Student: Which surface of the target, a NUDIX hydrolase from Alicyclobacillus, does this 90-residue minibinder cover?

Target: MKTPSGESWIQQIESRLAPRRPGIITQCADTRVSAVLVPLVQAEEGEWGLLFERRAASLRRHSGEVAFPGGHFESADGDLRTTALRETCEELQTPVTNLQILADLDVLATWSGLLVHPFLGRIHDLEQVTPSPSEVAEVFWVSLQRLFTLDPKVYDLQLTPVPSDDFPFHWISGGRQHRWRKMVARQLFYEVDGQIIWGMTARILEHTLQLLKAFPQS

Starting binder: MRRRFSAADRAEFERLAERVDRLNARFEAGEQDEASMRELMDASLRLTRFIEEHRNRPGGDPEEKERFADYFFENIKIRRRLLKLLERMR

This is the structural model for those sequences.
Amino acid sequence: MKTPSGESWIQQIESRLAPRRPGIITQCADTRVSAVLVPLVQAEEGEWGLLFERRAASLRRHSGEVAFPGGHFESADGDLRTTALRETCEELQTPVTNLQILADLDVLATWSGLLVHPFLGRIHDLEQVTPSPSEVAEVFWVSLQRLFTLDPKVYDLQLTPVPSDDFPFHWISGGRQHRWRKMVARQLFYEVDGQIIWGMTARILEHTLQLLKAFPQS
Amino acid sequence: MRRRFSAADRAEFERLAERVDRLNARFEAGEQDEASMRELMDASLRLTRFIEEHRNRPGGDPEEKERFADYFFENIKIRRRLLKLLERMR
Repeated sequence: MKTPSGESWIQQIESRLAPRRPGIITQCADTRVSAVLVPLVQAEEGEWGLLFERRAASLRRHSGEVAFPGGHFESADGDLRTTALRETCEELQTPVTNLQILADLDVLATWSGLLVHPFLGRIHDLEQVTPSPSEVAEVFWVSLQRLFTLDPKVYDLQLTPVPSDDFPFHWISGGRQHRWRKMVARQLFYEVDGQIIWGMTARILEHTLQLLKAFPQS
Repeated sequence: MRRRFSAADRAEFERLAERVDRLNARFEAGEQDEASMRELMDASLRLTRFIEEHRNRPGGDPEEKERFADYFFENIKIRRRLLKLLERMR
């Protein structure tokens, strides 16, 4: 590639890169981006709570786990709000007009390199929700009052690197005696109505409840 | 409280929807060069963004809400097809 005449390489770099919005890179082999809707729902008496789904008991992975509605980003979505809306509509078989996004919540970066973008939202009419049996075993609702009283149990998950067989120890200081940094992932477990909420869902729940504490209910 | 869905909002929805419908009809009739597909992509994204911003405003009737829901998914399908075709172009 020939450099344009009369203009410095640095000026070209600045004009092209300065306007870009930074993304996130990870050290994981595959970086994936997902979105979830954290949906507020209102009971008959005006009480607010959060709706959860339990994944269909189909195959051996993640079956029966409690989650918020959501899924992986597709380029056709254009943005992650569209991802959250599309996936929720598909899983709950509800029209997009039954869903409202209230706020963007903090992005969760997981140990596997998955980035989860949660959106605080609202489902207007639960009568318009029909869980898709191929994706969702059930939906359930827990009042915020109850959620605020829960004391999640905390357990440590210790993470230990396992180098590949061809890992180039001869290029690193210490060789095979290299001391890996001790890594501990704290896991939260909420138990409510016989359901276990843990992992990514529990971390997003904790964050959401911390934010909502600032808004007294009437 | 959200601002009500006005007559001006309705006019803007109709303008955005008509543009997508027209460009998509031309696409289906064979106008599938890269510039035409990117124009349809942009129009489709603008309509989707409008629906995302306005779908919950008070003042809409059930028929309008159904149109929002229909256009939302139809435009995701349009963009999926456009992206597949754009990726196959040299």

Tutor: Mainly the helices, loops and strand from target Glu74 to Ile101. All structures and outcomes here are computed predictions, not measurements. Each candidate is made from, and compared with, the best design so far, called the reference.

Student: Binder Pro62, in helix 3, has no steady target contact. Does the P62R candidate bind less or more avidly than the reference?

Tutor: About equally, by prediction, so the reference stays. Arg62 finds no lasting partner either, though binder Arg49 gains a salt bridge to target Asp79.

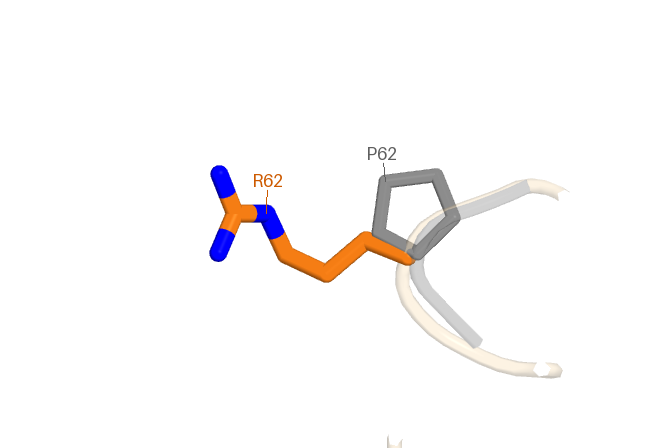
P62R, with no target residue near enough to draw; close-ups show old side chains gray, new ones orange and target residues blue. Only one of the repeated predictions is pictured each time, with dashes for its possible hydrogen bonds; the text counts only contacts that most of the models share.

Student: In helix 3, Lys65 touches target Thr97, while Arg80 pairs with target Glu74, touches Ala76 and lies near positive Arg86. Does K65Y with R80H impair binding?

Tutor: Yes, predicted binding is severely impaired, and no reliable pose emerges. Losing the salt bridge may matter, but either mutation could be responsible.

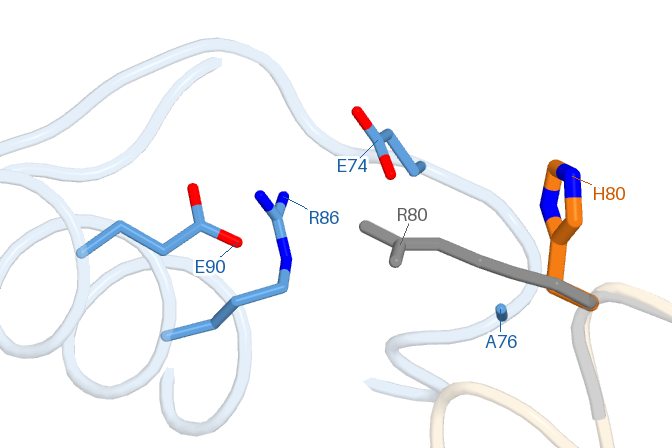
R80H beside target Glu74, Ala76, Arg86 and Glu90.

Student: Binder loop residue Arg55 contacts target Leu85, Val96 and Thr97, and hydrogen-bonds to the Val96 and Leu99 backbone. Is R55Y a gain-of-affinity mutation?

Tutor: No, it reduces predicted affinity. Tyrosine keeps those bonds but loses Leu85, and binder Asn56 and Phe68 lose contacts with Thr97. The rigid ring may fit less well.

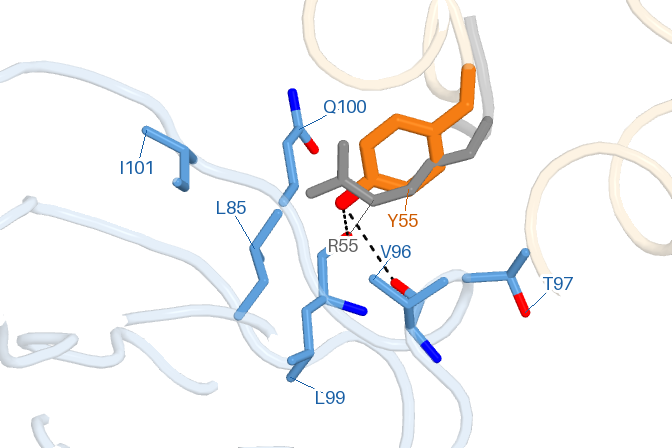
R55Y beside target Leu85, Val96, Thr97 and Leu99.

Student: Ile76, in helix 3, rests against target Arg86. Summarise the binding consequence of I76E.

Tutor: Greatly reduced binding is predicted, with no dependable placement of the binder. Despite the neighbouring positive charge, this spot probably needs nonpolar packing.

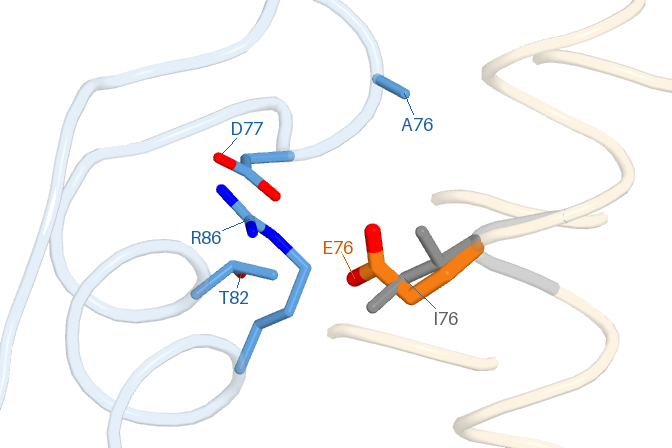
I76E laid onto the earlier design's pose, with target Ala76, Asp77, Thr82 and Arg86.

Student: Ala69, in helix 3, grazes target Pro95 and Val96, and binder Arg80 pairs with Glu74. What happens with A69D and R80D?

Tutor: Binding is expected to go down. Asp69 packs against both neighbours and bonds to the Val96 backbone, but Asp80 loses the salt bridge and only brushes Ala76. That loss may outweigh the gain.

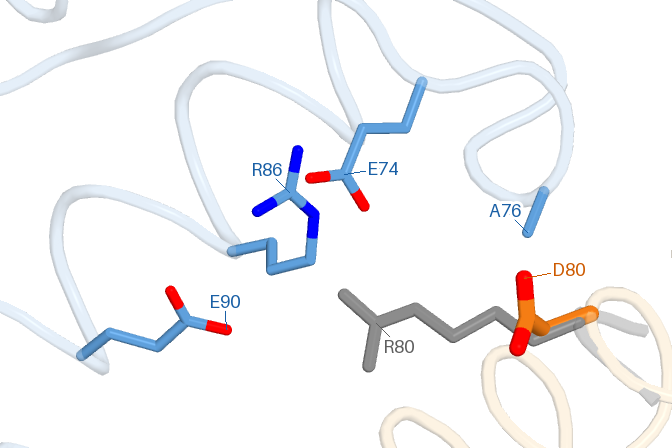
R80D with target Glu74, Ala76, Arg86 and Glu90.

Student: Glu52, in helix 2, hydrogen-bonds to target Thr82 and touches it and Leu85, near negative Asp79. Does E52I bind less or more avidly?

Tutor: About equally in the prediction, so it is not kept. Isoleucine retains the packing, and relief from charge repulsion may offset the lost bond.

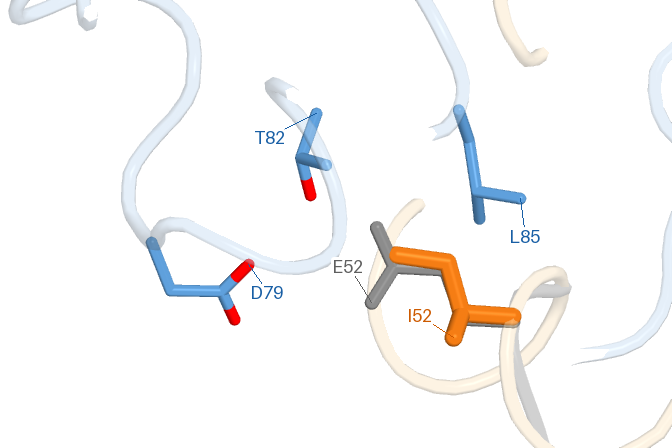
E52I beside target Asp79, Thr82 and Leu85.

Student: Arg79, in helix 3, touches target Ala76 and hydrogen-bonds to its backbone. Does R79Y impair binding?

Tutor: Yes, predicted binding suffers greatly. The pose becomes uncertain, perhaps because tyrosine cannot reproduce arginine's backbone bond.

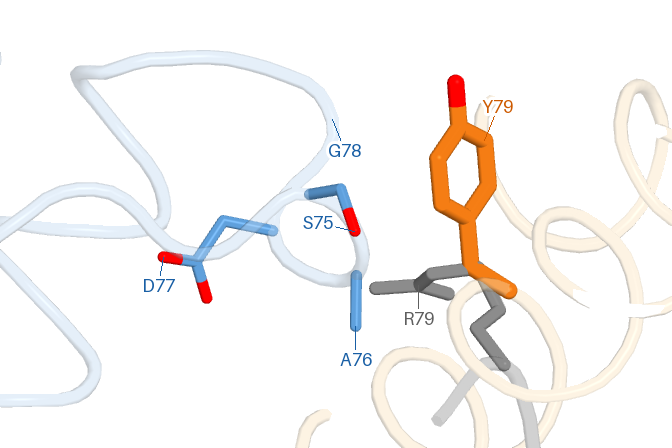
R79Y beside target Ser75, Ala76, Asp77 and Gly78.

Student: Phe68, in helix 3, leans on target Thr97. Is F68W a gain-of-affinity mutation?

Tutor: No, computed affinity falls sharply. Tryptophan still touches Thr97, so the contacts do not explain the drop.

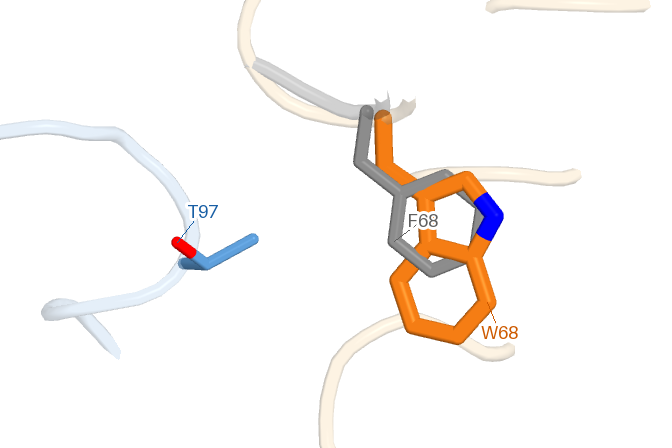
F68W next to target Thr97.

Student: In the binder's loops, Arg2 skims target Gln100 and Ile101, while Asn56 touches Gln100 and bonds to the Thr97 and Leu99 backbone. Summarise the consequence of R2Q with N56D.

Tutor: Reduced predicted binding. Gln2 just reaches Gln100, Asp56 touches it but loses the backbone bonds, and binder Phe68 leaves Thr97. Aspartate lacks asparagine's hydrogen-bond donor, a plausible cause, though R2Q may contribute.

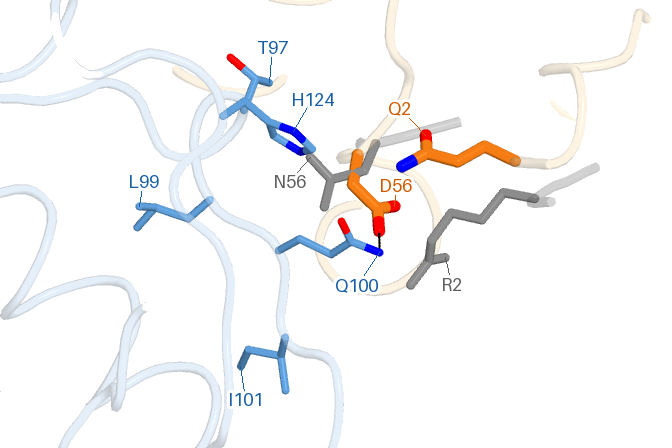
N56D and R2Q with target Thr97, Leu99, Gln100 and Ile101.

Student: Binder Ala69 has only glancing contact with target Pro95 and Val96. What happens with A69N alone?

Tutor: Predicted binding goes up, and this candidate becomes the reference. Asn69 packs against both and hydrogen-bonds to the Val96 backbone. Its small amide seems to reach a polar partner that alanine's methyl cannot use.

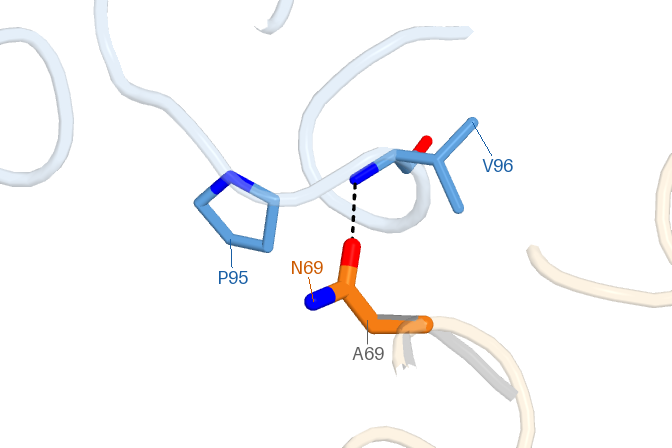
A69N beside target Pro95 and Val96.

Student: Binder Arg55 lies against target Leu85, Val96 and Thr97, with its backbone bonds, and binder Lys65 touches Thr97. Does R55M with K65L bind less or more avidly?

Tutor: More avidly, as modelled, so both join A69N in the reference. Met55 keeps the packing without the bonds, and Leu65 touches Thr97. Binder Asn56 gains a bond to target His124, while Phe68 loses Thr97. Nonpolar side chains may be cheaper to bury here than charges, but neither mutation can be credited separately.

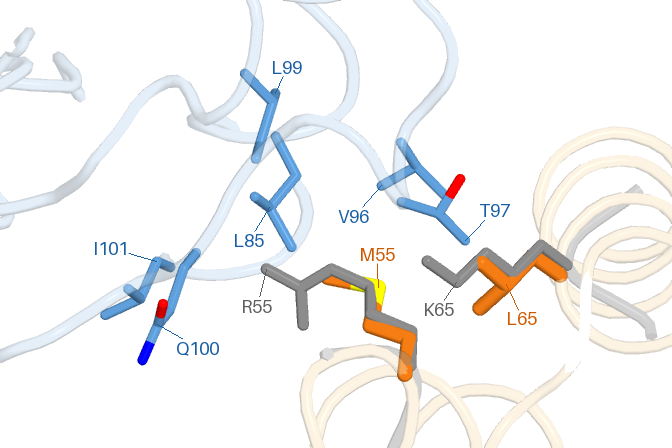
R55M and K65L with target Leu85, Val96, Thr97 and Leu99.

Student: Binder Arg79 still bonds to the backbone of target Ala76. Does R79F impair binding?

Tutor: Yes, severely, by prediction. Phenylalanine touches Ala76, but its ring cannot donate that bond, which probably explains the drop. Binder Leu83 also loses Ala76, although Ile76 gains target Thr82.

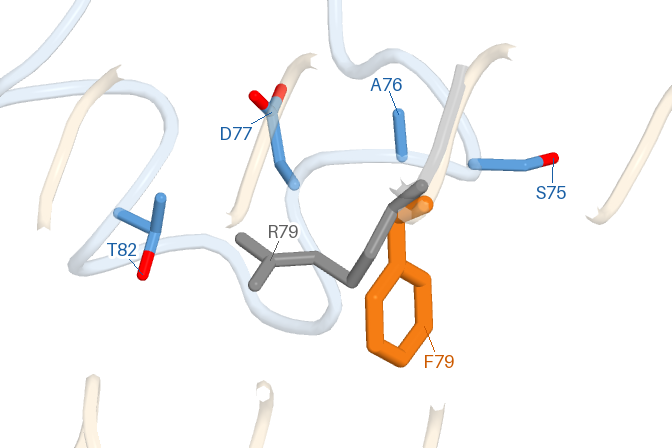
R79F beside target Ser75, Ala76, Asp77 and Thr82.

Student: Leu45, in helix 2, grazes target Asp77 and Gly78. Binder Asn56 touches Gln100 and bonds to His124 and the Leu99 backbone. Does L45M with N56E gain affinity?

Tutor: No, modelled affinity declines. Met45 settles against Gly78, while Glu56 keeps only Gln100. As with N56D, an acid loses the amide's bonds, a likely cause that again is not isolated.

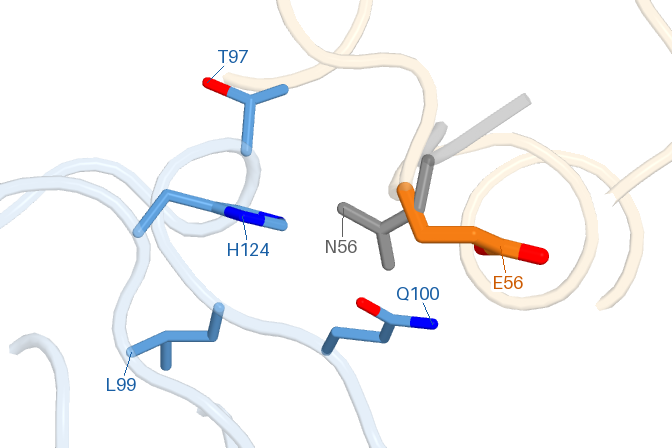
N56E beside target Thr97, Leu99, Gln100 and His124.

Student: Binder Glu52 bonds to target Thr82 and touches Leu85, and binder Asn69 bonds to the Val96 backbone. Summarise the consequence of E52D with N69L.

Tutor: Much weaker predicted binding. The shorter Asp52 touches only target Arg81, Leu69 meets Pro95 and Val96 without bonding, and binder Leu65 loses Thr97. Either missing hydrogen bond could matter.

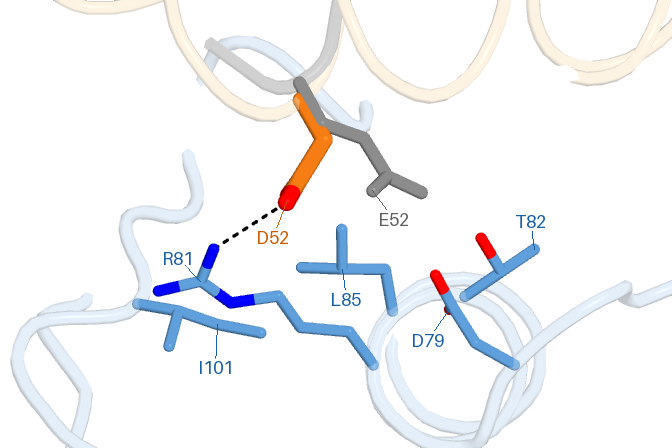
E52D with target Asp79, Arg81, Thr82 and Leu85.

Student: In helix 3, Phe72 covers target Thr82, Leu85 and Val96, and Phe73 touches Cys89. What happens with F72Q and F73W?

Tutor: Binding is expected to fall. Gln72 retains only Val96, while Trp73 keeps Cys89 and adds Glu90. The lost hydrophobic coverage may dominate, though tryptophan's own effect is unknown.

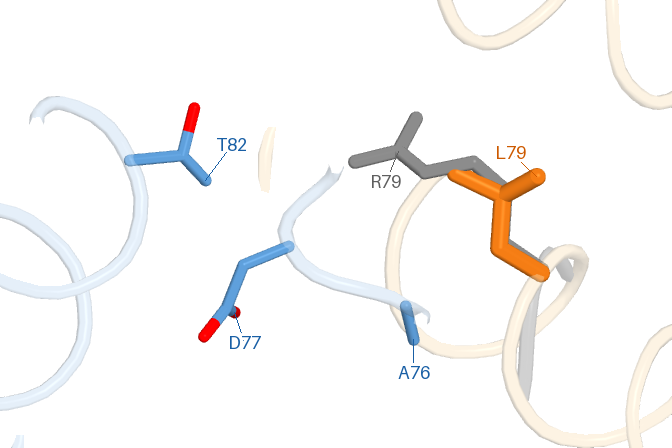
R79L beside target Ala76, Asp77 and Thr82.

Student: Binder Arg79 holds target Ala76 through packing and a backbone bond. Does R79L bind less or more avidly?

Tutor: Far less avidly, by prediction. Leucine touches Ala76 without bonding, and binder Phe72 gains target Arg86. Rings and an aliphatic chain fare alike, suggesting that packing cannot replace arginine's bond or charge.

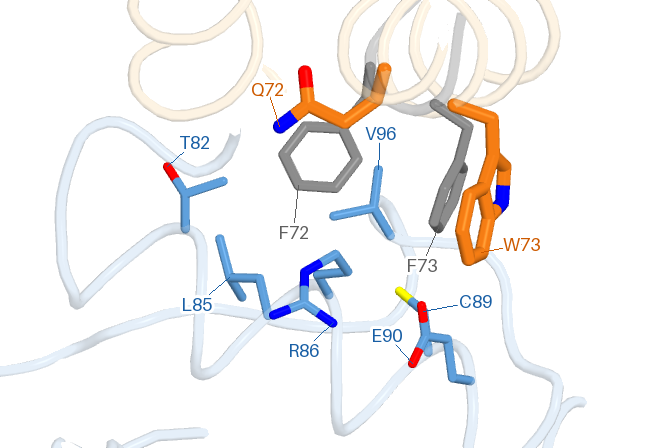
F72Q and F73W with target Thr82, Leu85, Cys89, Glu90 and Val96.

Student: Leu83, in helix 3, sits against target Ser75 and Ala76. Does L83F impair binding?

Tutor: No, predicted binding is about unchanged, and the reference keeps leucine. Phenylalanine makes the same contacts, so there seems to be room for either.

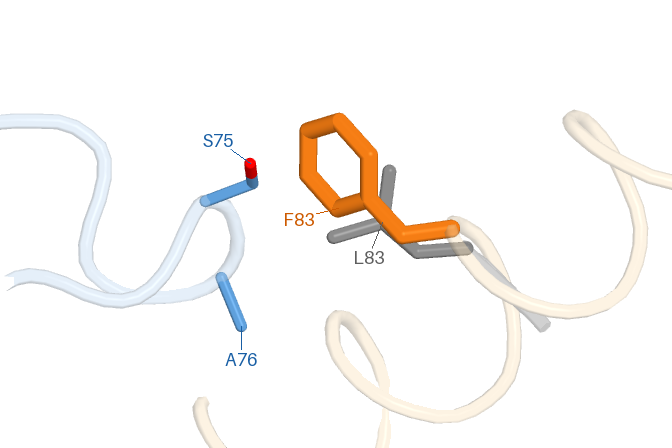
L83F beside target Ser75 and Ala76.

Student: Binder Glu52 contacts target Thr82 and Leu85, and binder Ile76 touches Arg86. Does E52H with I76E gain affinity?

Tutor: No, computed affinity drops steeply. His52 touches target Arg81 and Leu85 but lacks the Thr82 bond, while binder Arg49 pairs with Asp79. Glu76 still meets Arg86 but lies near target Glu74. Repulsion there would fit the result for I76E alone.

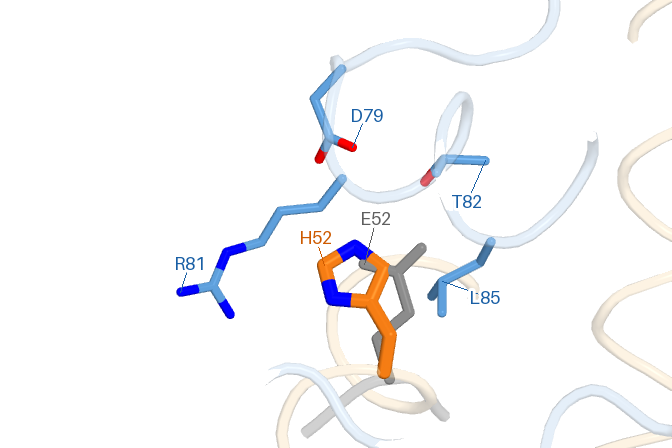
E52H with target Asp79, Arg81, Thr82 and Leu85.

Student: Which design is best overall?

Tutor: The one carrying R55M, K65L and A69N. It is predicted to bind far better than the start, with a confidently modelled interface.

Its sequence: MRRRFSAADRAEFERLAERVDRLNARFEAGEQDEASMRELMDASLRLTRFIEEHMNRPGGDPEELERFNDYFFENIKIRRRLLKLLERMR

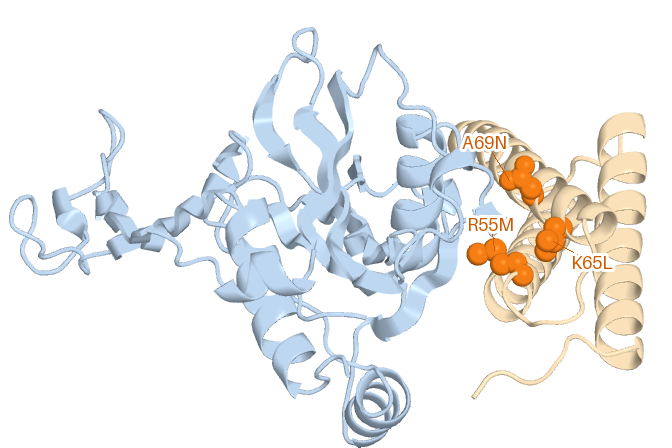
The final complex, with the target pale blue, the binder pale orange and the side chains changed by R55M, K65L and A69N as orange spheres.

Student: What does this target want from a binder?

Tutor: The predictions favor hydrogen bonds to the target's backbone: binder Arg79 to Ala76, Asn69 to Val96, and probably Asn56 to Leu99. Between these they favor nonpolar packing from binder Ile76, the Met55 and Leu65 pair, and probably Phe72 and Phe73. Binder Arg80 appears worth keeping opposite target Glu74.

Binder position 52 tolerates isoleucine, and 83 phenylalanine. The predictions disfavor rings or leucine at 79, glutamate at 76, tryptophan at 68 and tyrosine at 55. Acids at 56 or 80 also look unfavorable, though that evidence comes only from paired mutations.